A binder for this site on a W2 domain-containing protein from Hypocreomycetidae must cover a tryptophan and nearby leucines while satisfying the acidic and basic side chains around them. Every structure and outcome here is a computed view of the interface, not a laboratory measurement.

Target sequence: MGLRLATDASDDMMRRAVATAFAARAAELLTPQQGSLEASRAAERALTQHRGAARFVADVGVAGAHVDFILALQRALLRVAGGASKMGTLLSALLQQLYGLDVVDEEAILEWWADERAVEGDEGMVVLKERCAKLVEWLEDASEEDDDDE

Starting minibinder sequence: SDDYKKIARILWEELLEIGRKYKEKGDAEAALKKFSKNLKKLLKRLKKRGKSKNYEKIERFANIHLALRNAENREEFEEVYKELPEILKELLR

A model of the two together, with the target as the first chain:
Amino acid sequence: MGLRLATDASDDMMRRAVATAFAARAAELLTPQQGSLEASRAAERALTQHRGAARFVADVGVAGAHVDFILALQRALLRVAGGASKMGTLLSALLQQLYGLDVVDEEAILEWWADERAVEGDEGMVVLKERCAKLVEWLEDASEEDDDDE
Amino acid sequence: SDDYKKIARILWEELLEIGRKYKEKGDAEAALKKFSKNLKKLLKRLKKRGKSKNYEKIERFANIHLALRNAENREEFEEVYKELPEILKELLR
Repeated sequence: MGLRLATDASDDMMRRAVATAFAARAAELLTPQQGSLEASRAAERALTQHRGAARFVADVGVAGAHVDFILALQRALLRVAGGASKMGTLLSALLQQLYGLDVVDEEAILEWWADERAVEGDEGMVVLKERCAKLVEWLEDASEEDDDDE
Repeated sequence: SDDYKKIARILWEELLEIGRKYKEKGDAEAALKKFSKNLKKLLKRLKKRGKSKNYEKIERFANIHLALRNAENREEFEEVYKELPEILKELLR
């Protein structure tokens, strides 16, 4: 059984804090009446307003750190009021934006999708995850075909 | 570059097909899946060339396309679909 380094624990705490902040800000920008278009816009705006925090997550950590960040984001969104389905739609929008910013890559999202922790605990975790199915399908489609011809 | 204008025109034609299928059958999932797959391939190719302003424009479009796929009912679908022409106009500017 290995011990975590003190710097690893500090980075994990910061990733959880950043995830909490992103979840809170994005949810703050989305009213209960708004749908998937506004969720996409809320995610974009939250990440644009906090690019430094996103860059920290991208630049700091070791293998698996991005999966831990996605799990922290998923858990933080579950804690925000607004219902698990709507927060799952927001999670999908946030992951798409983070992927575009190179904060998380395709492999991290697909590893998260397969990780049993994504469905552990509250039934709401499953709801949030399942709302990301179209994003995951979109990522997997490109991996099933030949490389680009240039 | 002119490549992004050509890409935007191709995406426009695929969006018209999505709208056509939705009006005819009330179901555009096959057209959406084709559009989604082609958009992912284009973004992957463009990312290899570096993150230009044109890449960022197409990436923003991709975020909206997933909103269309994630629409929970007809009203949400139609609201997202009507915004897509405005986003493509930004790509052509």

At the start, binder helices 2 and 3 meet around target W138, and helix 4 reaches target G35, L37 and R41.

Following swaps of S to V at position 36 and E to R at position 76, the complex is predicted to be much less stable. Originally, binder S36 makes a backbone hydrogen bond with target W138, and binder E76 rests against target G35. The mutant cannot be placed reliably, and neither swap can be singled out.

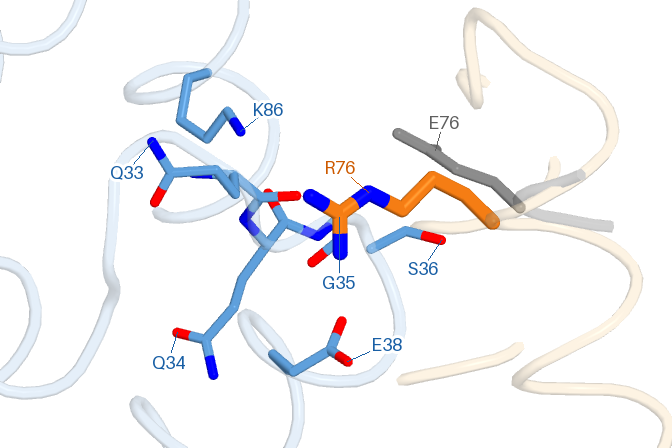
E to R at position 76, overlaid on the earlier pose near target G35, E38 and K86, with the old side chain gray, the new orange and target residues blue. Only one of the repeated predictions is pictured each time, with dashes for its possible hydrogen bonds; the text goes by what most predictions agree on, which may be fewer bonds.

With L to K at position 66, the binder is expected to bind far more weakly than the best design so far. This helix 3 leucine lies against target Q96, L135 and W138. Lysine yields no dependable binding mode, plausibly because burying a charge there is costly.

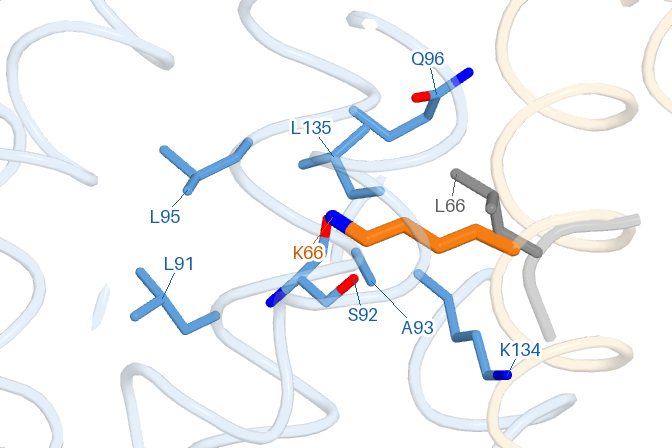
L to K at position 66, overlaid on the earlier pose near target Q96, K134 and L135.

L to V at position 66 is modelled as probably looser than the best design so far. Valine keeps target Q96 but loses L135 and W138, suggesting that it is too short to reach the hydrophobic surface.

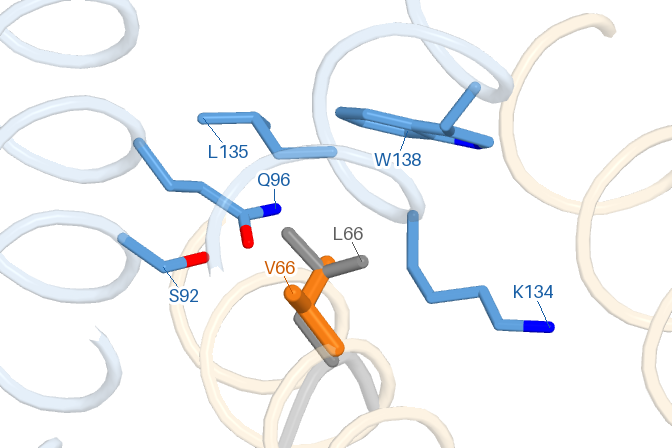
L to V at position 66, with target Q96, L135 and W138.

With E to A at position 59 and A to G at position 71, the predicted interaction suffers. Binder A59 only grazes target G100, where glutamate packed, while G71 in the binder loop gains a backbone hydrogen bond to target S36. The binder shifts, losing its E29 and K33 salt bridges to target K134 and E137 and its H65 contact with target W138. Either swap could be responsible.

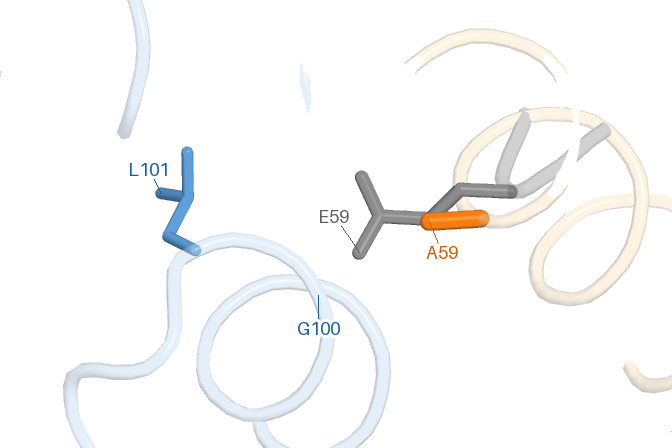
E to A at position 59, with target G100 and L101.

After K to E at position 40 and E to Q at position 83, the computed complex is far less stable. Binder K40 pairs with target E106, and binder E83 with target R41. The swaps remove both charge matches, which may explain why no reliable arrangement emerges.

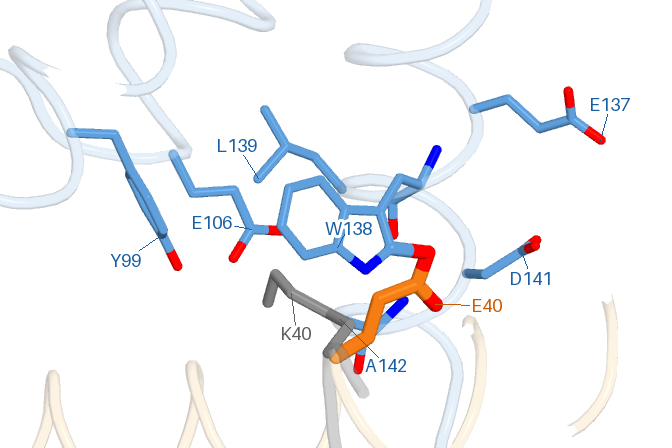
K to E at position 40, with target E106, W138 and L139.

The mutant with K to E at position 40 and K to R at position 47 is predicted to bind more weakly. Binder R47 preserves the salt bridge to target D102. Binder E40 still touches target W138 and A142, but trades the E106 salt bridge for a hydrogen bond to Y99, making charge reversal the likelier cause.

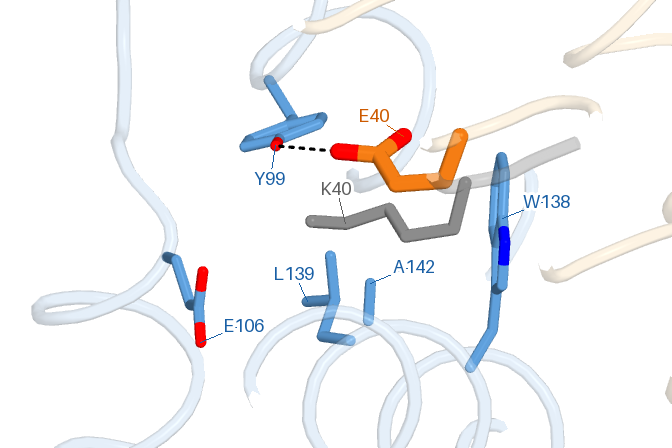
K to E at position 40, with target Y99, E106 and W138.

E to L at position 76 is expected to give a much looser complex. The helix 4 glutamate sits against target G35, and with leucine the binder has no trustworthy placement. That modest contact does not explain so large an effect, though an acid may suit nearby target K86.

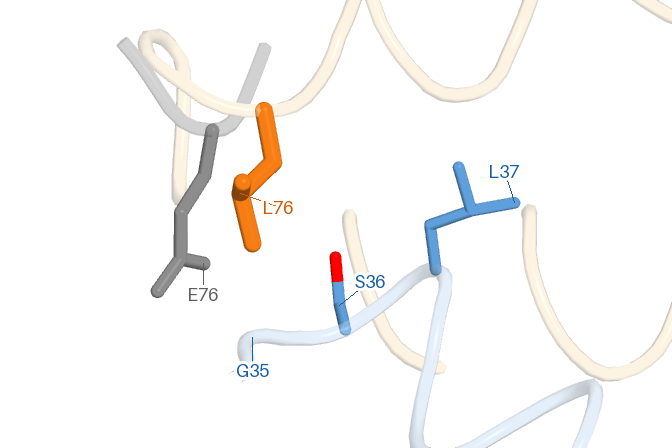
E to L at position 76, overlaid on the earlier pose near target G35, S36 and L37.

With E to K at position 29 and R to N at position 69, the modelled interaction suffers greatly. Binder E29 and R69 form salt bridges with target K134 and E137, respectively. In the mutant, K29 has no lasting partner and N69 contacts only target K134. Losing the paired charges apparently outweighs relief from neighboring like charges and new hydrogen bonds elsewhere.

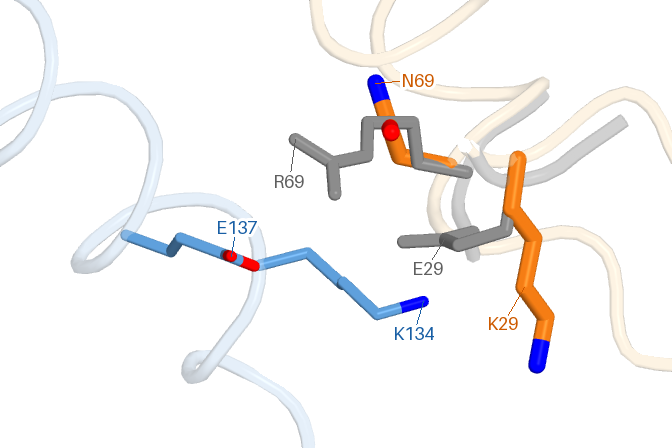
E to K at position 29 and R to N at position 69, with target K134 and E137.

Following S to N at position 36 and A to N at position 67, predicted stability falls sharply. Binder S36 adjoins target W138, and binder A67 fits against target S36, each with a backbone hydrogen bond. The mutant's placement is uncertain, perhaps because a larger side chain crowds one or both spots.

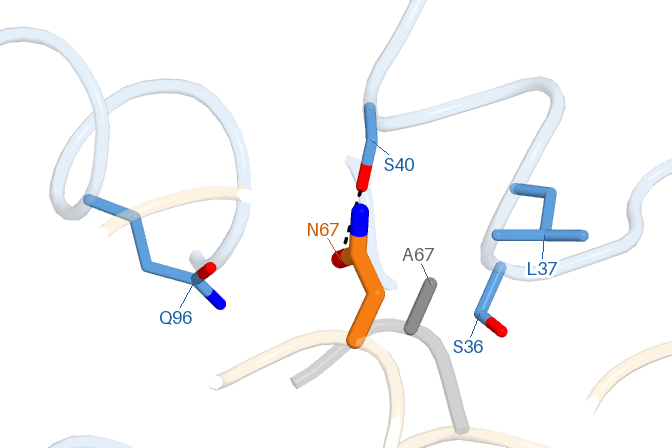
A to N at position 67, with target S36, L37, S40 and Q96.

With N to L at position 63, computed binding is weaker than for the best design so far. Leucine retains target Q96 and adds Y99, but binder E83 loses its salt bridge to target R41. The added packing may come at the expense of fit elsewhere.

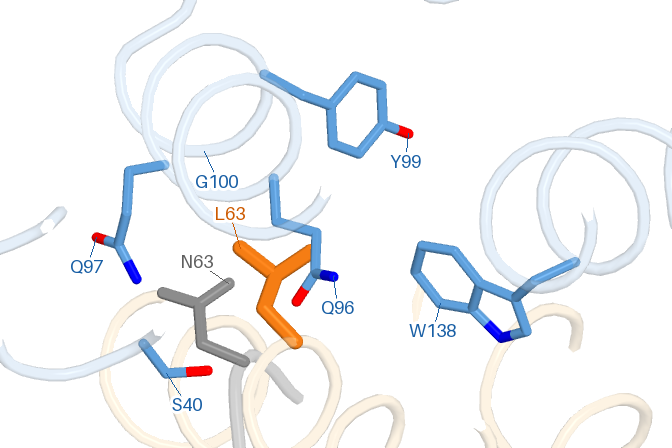
N to L at position 63, with target Q96 and Y99.

L to I at position 66 is modelled as probably tighter, and this mutant becomes the best design so far. Like valine, isoleucine keeps target Q96 and loses L135, but it retains W138. Hydrogen bonds appear from binder A62 to target Q96 and from binder E72 to target S85. Branching nearer the backbone at leucine's size may seat helix 3 better.

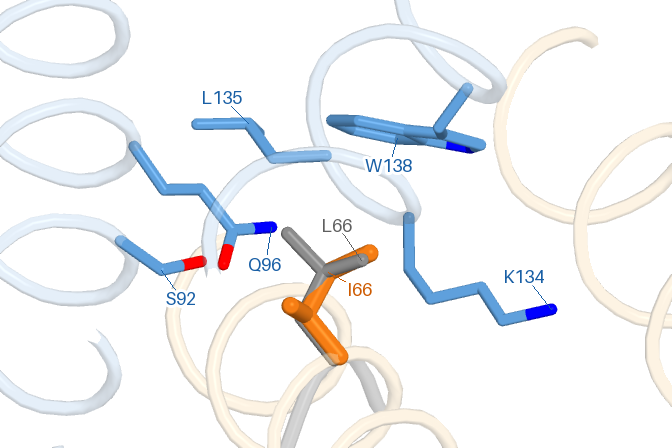
L to I at position 66, with target Q96, L135 and W138.

With A to P at position 31 and K to R at position 33 added, the predicted interaction is essentially unaffected, and neither swap is kept. Binder position 31 has no steady target contact either way. Binder R33 keeps the salt bridge to target E137 and adds D141. That gain may be small, or offset by proline straining helix 2.

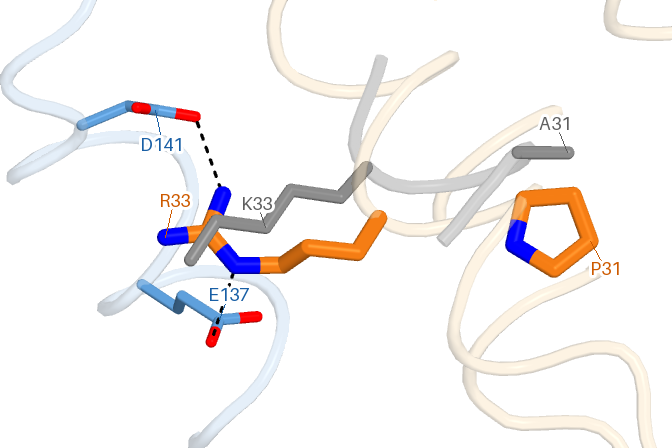
A to P at position 31 and K to R at position 33, with target E137 and D141.

Following K to R at position 33 and S to G at position 36, the complex is predicted to be more stable, and both swaps join I66 in the best design so far. Binder R33 again bridges target E137 and D141, while G36 keeps only the backbone hydrogen bond to target W138. Binder I66 regains target L135, although binder L43, A62 and N63 lose contacts. Glycine may make room for the tryptophan, but neither swap is tested alone.

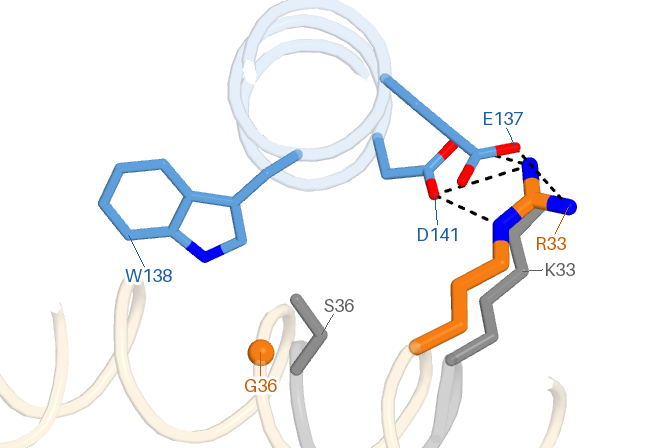
K to R at position 33 and S to G at position 36, with target E137, W138 and D141.

The mutant with E to Q at position 59 and R to N at position 69 is expected to bind far more weakly than the best design so far. Binder Q59 merely brushes target G100 and its neighbors, and N69 loses the salt bridge to target E137. Both mutants carrying N69 fare badly, implicating the lost arginine without isolating it.

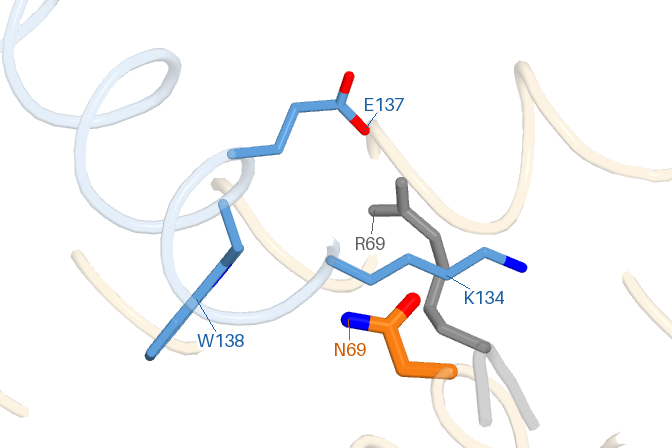
R to N at position 69, with target K134, E137 and W138.

With K to M at position 40 and E to D at position 83, the computed interaction suffers. Methionine lies against target Y99, W138 and A142 but cannot form the salt bridge to E106. The shorter aspartate keeps target L37, loses R41 and sits near acidic E38. Either lost pairing could account for the decline.

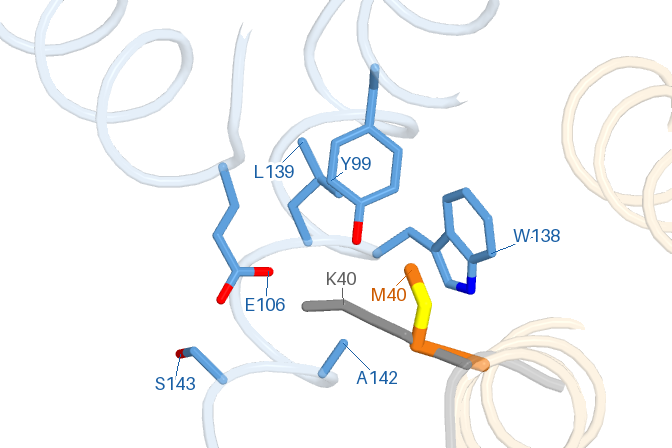
K to M at position 40, with target Y99, E106, W138 and A142.

The best design overall carries R33, G36 and I66. It has a confidently modelled interface and is predicted to bind far better than the start.

Final sequence: SDDYKKIARILWEELLEIGRKYKEKGDAEAALRKFGKNLKKLLKRLKKRGKSKNYEKIERFANIHIALRNAENREEFEEVYKELPEILKELLR

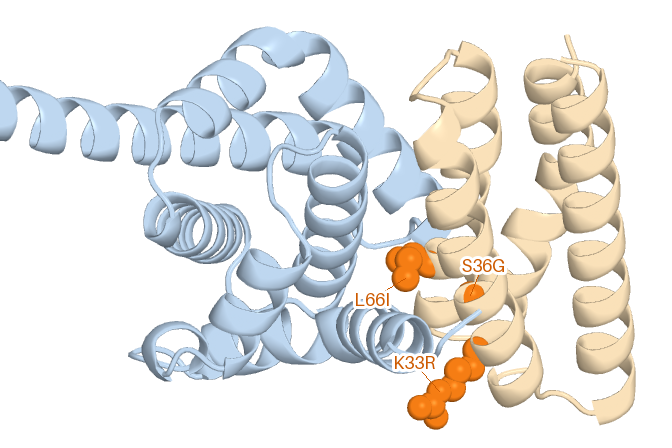
The final complex, with the target pale blue, the binder pale orange and side chains that differ from the start as orange spheres.

The predictions favor a binder that surrounds target W138 with its residues 36, 40, 62 and 65 and places a full-sized hydrophobic side chain at 66, where isoleucine finally contacts target Q96 and L135. Small residues appear to suit binder positions 36 and 67. Around this core, the favored designs match charges: binder R33 and R69 with target E137, K40 with target E106, E29 with target K134 and E83 with target R41, although this evidence comes from paired swaps. Single swaps argue against lysine or valine at binder position 66, and against leucine in place of binder N63 or E76.